# A helical minibinder against a Puccinia coronata protein

The starting design was a 68-residue minibinder that laid two helices against the integrase zinc-binding domain-containing protein of Puccinia coronata f. sp. avenae.

Target sequence: MLHTSIVAAYDTDPFCVALKKVLSLREDSTIVDNLMFVDGQLVIPNTHSIQKNLINKEHVRLGHLGFIKTLTELHRKFFWTHMSRDVKNASKVCTTLPLTLLDH

Starting design: MKRYEKKLRIILHALVIAKIEENNGKFTEKDYKDVLDQVIEDFFIPEMTIEEFREAEEYALKLVKELA

The predicted pose of the binder on its target:
Amino acid sequence: MLHTSIVAAYDTDPFCVALKKVLSLREDSTIVDNLMFVDGQLVIPNTHSIQKNLINKEHVRLGHLGFIKTLTELHRKFFWTHMSRDVKNASKVCTTLPLTLLDH
Amino acid sequence: MKRYEKKLRIILHALVIAKIEENNGKFTEKDYKDVLDQVIEDFFIPEMTIEEFREAEEYALKLVKELA
């Protein structure tokens, strides 16, 4: 569980700082135990190690399925800016051989 | 469309605020385009239909004009 790491990193991400302000202005805000949620998705700060660890964990859990499957499952639980691009780029690093072979 | 409306509004608002604070209180035409492109990229999910995506794009355009 990454609760402490996520909460600590929110203040270092300008988007998360702004998001906290927006959620604080709303009567239906979803901040639980200092964790921010949007549409039931836990907001992950722009911390490369946290984002990469979540992507890798899901990728391994799914048996190294492609970018689309990994992104779909992560979206069930998490949200962060540039998520689609981050998942696509991480797939290249972890499973570059299959992507290279499909590059016709 | 209403399923994604609240999320889109919240995310767009945060992006606009963050951009304004980065630019010392200014929000330029480039910033407008950057926020719009970013939210559309982030809001796309593989399960979203083409029509849902188009509706979200139209709504995002309206919202950025309101918030900026």

All structures and binding effects described here were computed, and none was measured.

The binder's first helix ran along the target helix bearing Phe15, Ala18, Leu19 and Val22, and also reached target Val38, Asp39 and Phe79. Its second helix met the target loop from Phe79 to His82. Each mutant was made from, and compared with, the best design so far, which I call the parent sequence.

## Along the first helix

The first edit was binder alanine 18 to tyrosine, and the mutant was predicted to bind as tightly as the parent sequence. Alanine had only grazed target Pro14, Phe15 and Ala18, whereas tyrosine rested against Pro14. There seemed to be room for a ring but little reward for it, and alanine stayed.

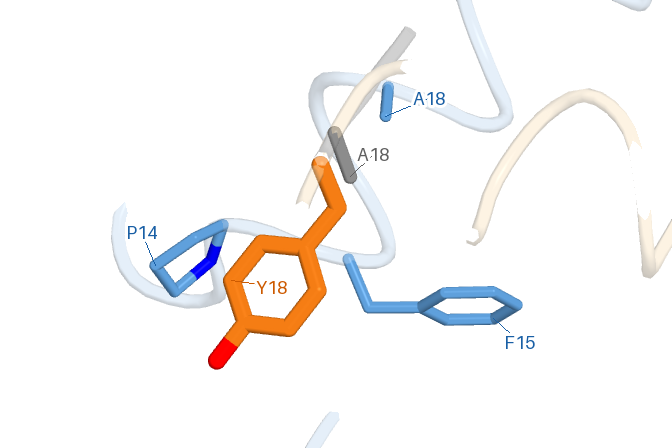
Binder alanine 18 (gray, old) to tyrosine (orange, new), with target Pro14, Phe15 and Ala18 in blue. Here and below, any dashes link polar atoms that lie close in one sampled model; the discussion ignores those that don't recur across predictions.

Modelled binding moved upward after binder glutamate 5 to methionine. Neither side chain held a steady contact with the target, and binder Ile10 lost its packing against target Leu23, so the contacts did not explain the gain. Met5 was carried forward in the parent sequence.

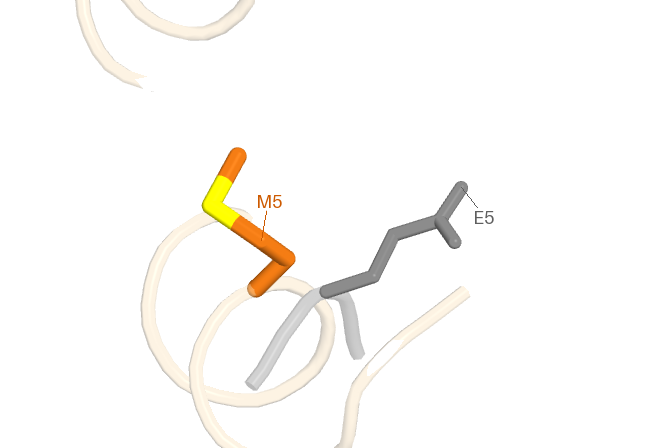
Binder glutamate 5 to methionine, with no target residue near enough to draw.

Against this new parent sequence, binder isoleucine 11 to valine was predicted to be equivalent. Isoleucine lay against target Phe15, Val38 and Phe79. Valine, one carbon shorter, let go of Val38 but still met both aromatic rings, which was apparently enough. Ile11 was retained.

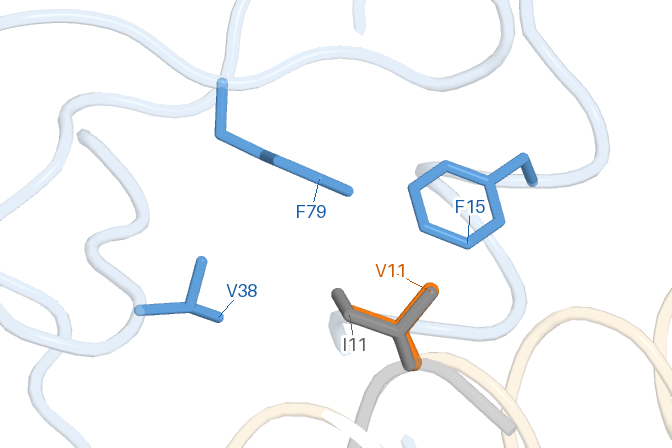
Binder isoleucine 11 to valine, beside target Phe15, Val38 and Phe79.

With binder isoleucine 10 to lysine, the result was a far looser predicted binder than the parent sequence. Isoleucine had leaned on target Arg26, and the mutant could not be placed reliably on the target. A positive charge beside that arginine may have replaced packing with repulsion. The edit was dropped.

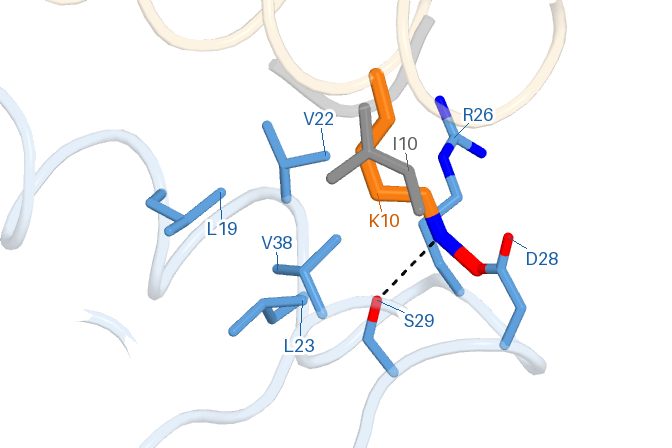
Binder isoleucine 10 to lysine, amid target Leu19, Val22, Leu23, Arg26, Asp28, Ser29 and Val38.

Computed binding fell below that of the parent sequence after binder histidine 13 to isoleucine, so histidine stayed. Both side chains lay against target Val22, and the mutant even added packing: binder Arg3 with target Asp39, binder Ile10 with target Leu23, and binder Ala18 with target Pro14. These contacts left the decline unexplained.

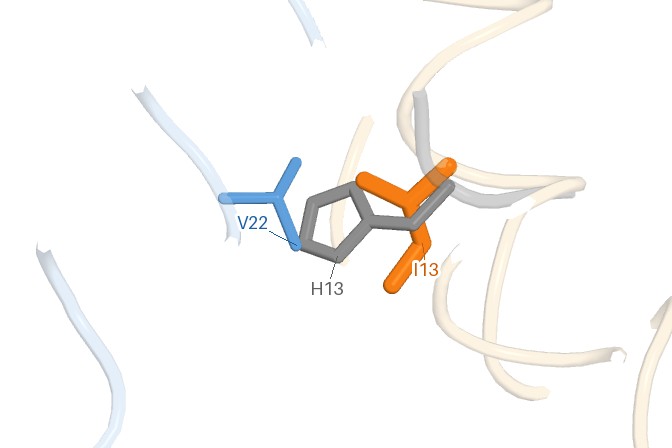
Binder histidine 13 to isoleucine, next to target Val22.

Binder arginine 3 to asparagine came out level with the parent sequence in the prediction. Arginine formed a salt bridge with target Asp39, which the short, neutral asparagine scarcely reached. That ion pair seemed to be worth little, as is common where water competes for the charges. Arg3 remained.

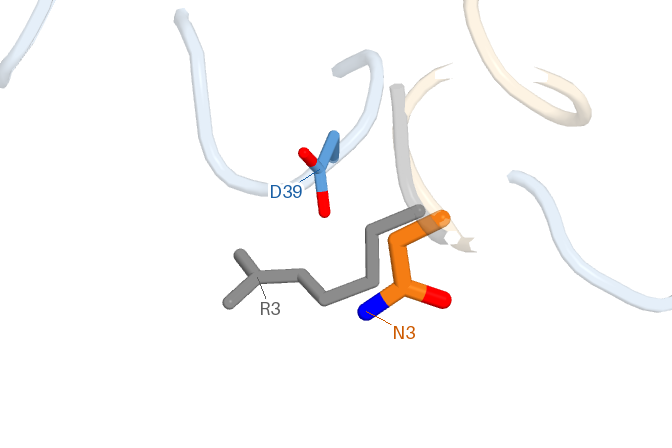
Binder arginine 3 to asparagine, with target Asp39.

Next came binder alanine 14 to aspartate, a mutant expected to bind far more loosely than the parent sequence. The alanine methyl nestled among target Phe15, Ala18 and Leu19; with aspartate, no dependable bound arrangement emerged. A larger, charged group was probably hard to bury in that nonpolar spot, and the edit was discarded.

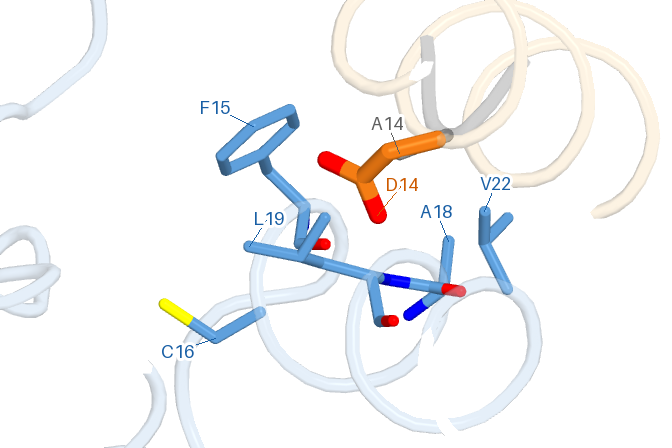
Binder alanine 14 to aspartate, laid onto the earlier design's pose, with target Phe15, Cys16, Ala18, Leu19 and Val22.

Predicted binding moved neither up nor down after binder glutamate 21 to aspartate. Both acids made a salt bridge with target Lys21, whose flexible side chain could presumably accommodate the shorter partner. The parent sequence kept Glu21.

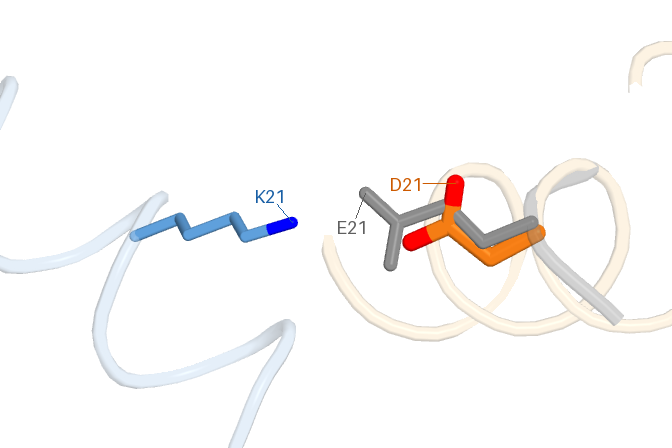
Binder glutamate 21 to aspartate, opposite target Lys21.

## The second helix and the middle of the first

Set against the parent sequence, binder proline 46 to tyrosine gave stronger computed binding. Proline, in the second helix, had no lasting target contact, and tyrosine only brushed target Gln41 and His75. The larger changes were nearby: binder Glu41 gained a salt bridge with target Arg85, binder Phe44 settled against target Phe67, and binder Ile45 against target Leu71, while binder Phe43 left target Phe79.

Proline restricts the backbone and lacks an amide hydrogen, so its removal may have let this stretch reseat, although one mutant could not separate losing proline from gaining tyrosine. Tyr46 joined Met5 in the parent sequence.

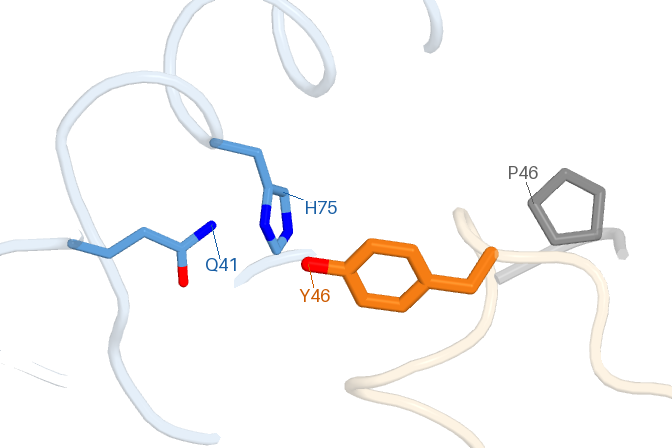
Binder proline 46 to tyrosine, the old binder laid onto the new pose, with target Gln41 and His75.

Back in the first helix, binder alanine 14 to methionine produced a far looser modelled binder than the parent sequence. Methionine still met target Phe15, Ala18 and Leu19 and added Val22, while binder Ile10 picked up target Asp28. However, binder Ile11 lost target Phe15 and Val38, and binder Leu15 also came off Phe15. The extra bulk probably propped the helix away from the surface. As with aspartate, the site appeared too small, and alanine stayed.

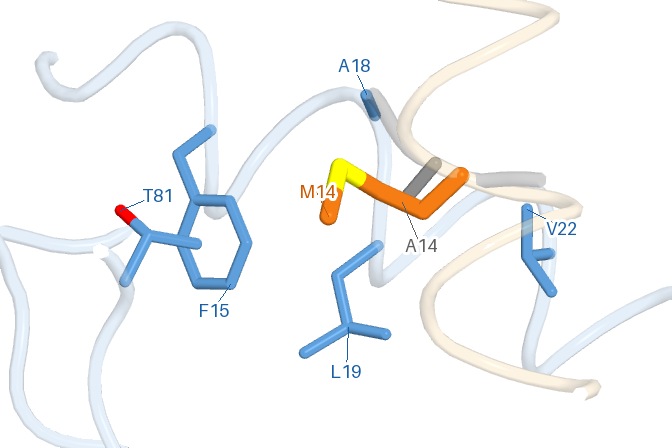
Binder alanine 14 to methionine, with target Phe15, Ala18, Leu19, Val22 and Thr81.

Predicted binding held steady when binder isoleucine 11 to valine was repeated in the parent sequence containing Tyr46. Valine again kept target Phe15 and Phe79 and gave up Val38, reinforcing the impression that this particular contact was dispensable. The edit was not adopted.

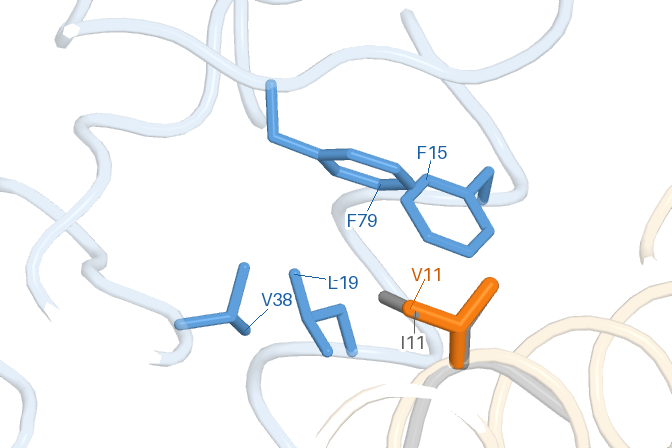
Binder isoleucine 11 to valine, among target Phe15, Leu19, Val38 and Phe79.

## Around target Asp39 and the Phe79 loop

Binder arginine 3 to histidine was computed to be equivalent to the parent sequence. Histidine preserved the packing against target Asp39 and replaced the salt bridge with a hydrogen bond. Together with the asparagine mutant, this suggested that the position needed no full positive charge. Arginine was kept.

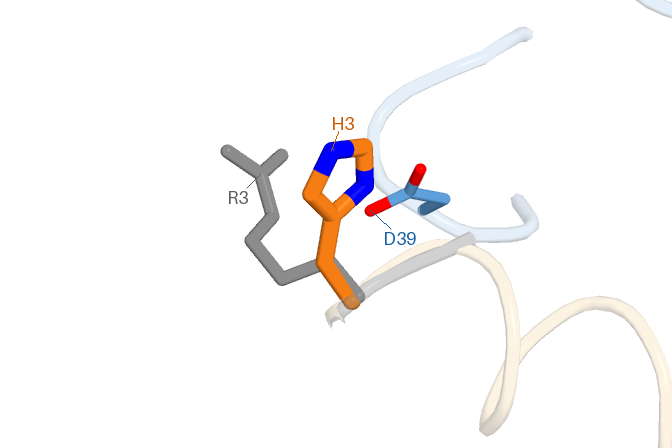
Binder arginine 3 to histidine, beside target Asp39.

The next edit, binder aspartate 42 to leucine, gave a mutant predicted to bind as tightly as the parent sequence. From the second helix, aspartate had rested on target Thr81 and hydrogen bonded to the His82 backbone; leucine merely skimmed target His75 and Phe79.

Elsewhere, binder Ile10, Ala18 and Gln38 gained packing with target Val38, Pro14 and Thr81, respectively. Binder Lys7 lost target Phe79, binder Ile11 lost target Val38, and the bridge from binder Glu41 to target Arg85 broke. Gains and losses may have cancelled, and Asp42 stayed.

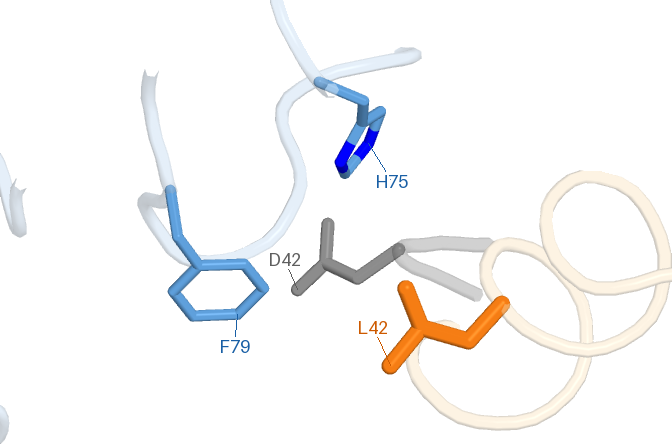
Binder aspartate 42 to leucine, the old binder laid onto the new pose, with target His75 and Phe79.

Modelled binding neither rose nor fell after binder glutamine 38 to asparagine. Glutamine had made only glancing contact with target Thr81 and His82, whereas the shorter amide sat against His82. That histidine also gained packing from binder Asp42 and a hydrogen bond from binder Glu41, which gave up target Arg85. It looked like an even exchange, and the parent sequence was unchanged.

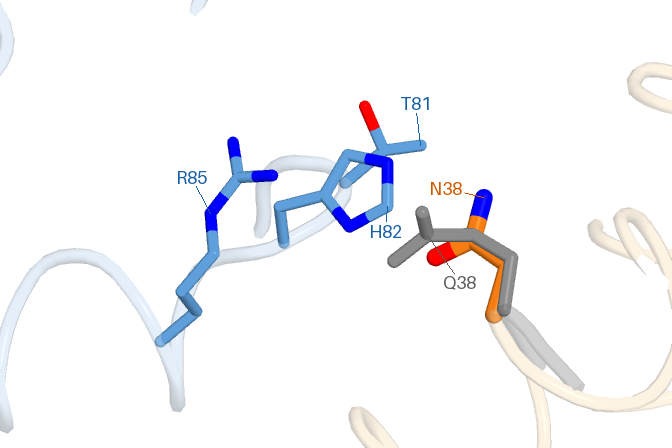
Binder glutamine 38 to asparagine, near target Thr81, His82 and Arg85.

Compared with the parent sequence, binder lysine 7 to tryptophan was a predicted tie. Both side chains lay against target Val38 and Asp39, but the indole traded Phe79 and a hydrogen bond with Gln41 for packing against target Thr30. Binder Asp42 meanwhile gained contact with target Phe79 and a hydrogen bond to Thr81. This first-helix site seemed to tolerate quite different chemistry, and lysine remained.

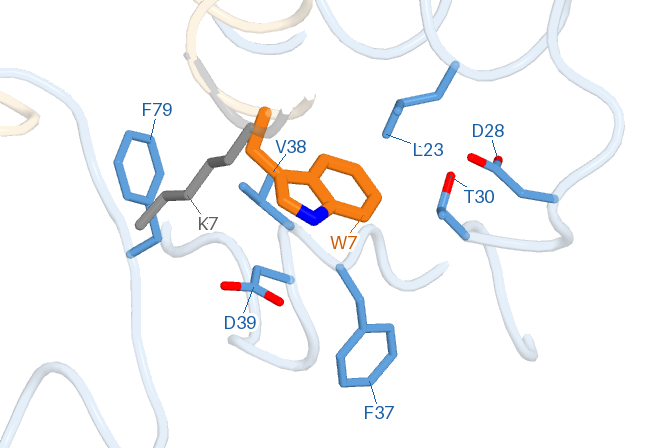
Binder lysine 7 to tryptophan, with target Leu23, Asp28, Thr30, Phe37, Val38, Asp39 and Phe79.

Binder isoleucine 11 to asparagine yielded a looser predicted binder than the parent sequence and was set aside. Asparagine kept target Phe15 and Phe79 but lost Val38, which binder Ile10 picked up. Binder Lys7 left target Phe79, and binder Asp42 shifted its packing from target Thr81 to His82. Since valine had lost Val38 without penalty, the likelier cost was placing a polar amide against aromatic rings.

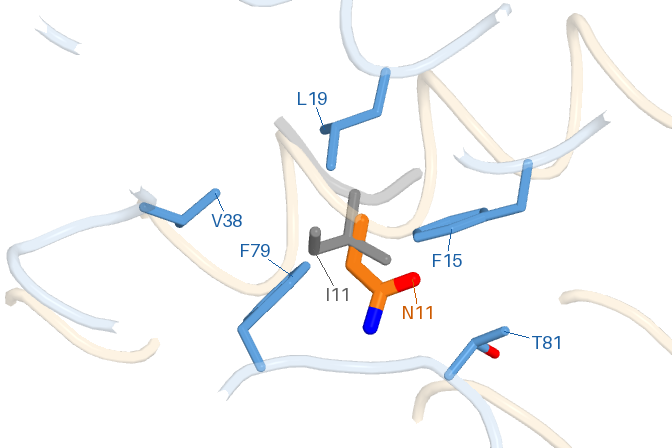
Binder isoleucine 11 to asparagine, among target Phe15, Leu19, Val38, Phe79 and Thr81.

## The interface as a whole

The best design combined glutamate 5 to methionine with proline 46 to tyrosine. It was predicted to bind far better than the starting design, and its interface was modelled with confidence.

Final design: MKRYMKKLRIILHALVIAKIEENNGKFTEKDYKDVLDQVIEDFFIYEMTIEEFREAEEYALKLVKELA

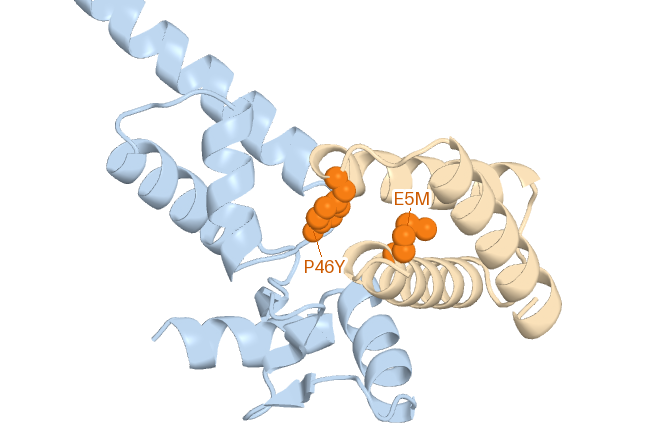
The final complex, with the target pale blue, the binder pale orange, and binder Met5 and Tyr46 as orange spheres.

The predictions favored a close, nonpolar fit along the first helix. At binder position 14 that meant a small alanine against target Phe15, Ala18 and Leu19; at position 11, isoleucine or valine against target Phe15 and Phe79; and at position 10, isoleucine beside target Arg26. They disfavored bulk or charge at 14, lysine at 10 and, less severely, a polar amide at 11. They also preferred histidine to isoleucine at 13 and methionine to glutamate at 5, for reasons the contacts did not reveal.

On the second helix, the predictions favored tyrosine over proline at binder position 46. In that arrangement, binder Phe44 covered target Phe67, Ile68 and Leu71, and binder Ile45 met target Leu71, Thr72 and His75, though neither binder residue was itself edited. Binder positions 3, 7, 18, 21, 38 and 42 accepted the substitutions tried with little predicted change, making them more forgiving than the snug middle of the first helix.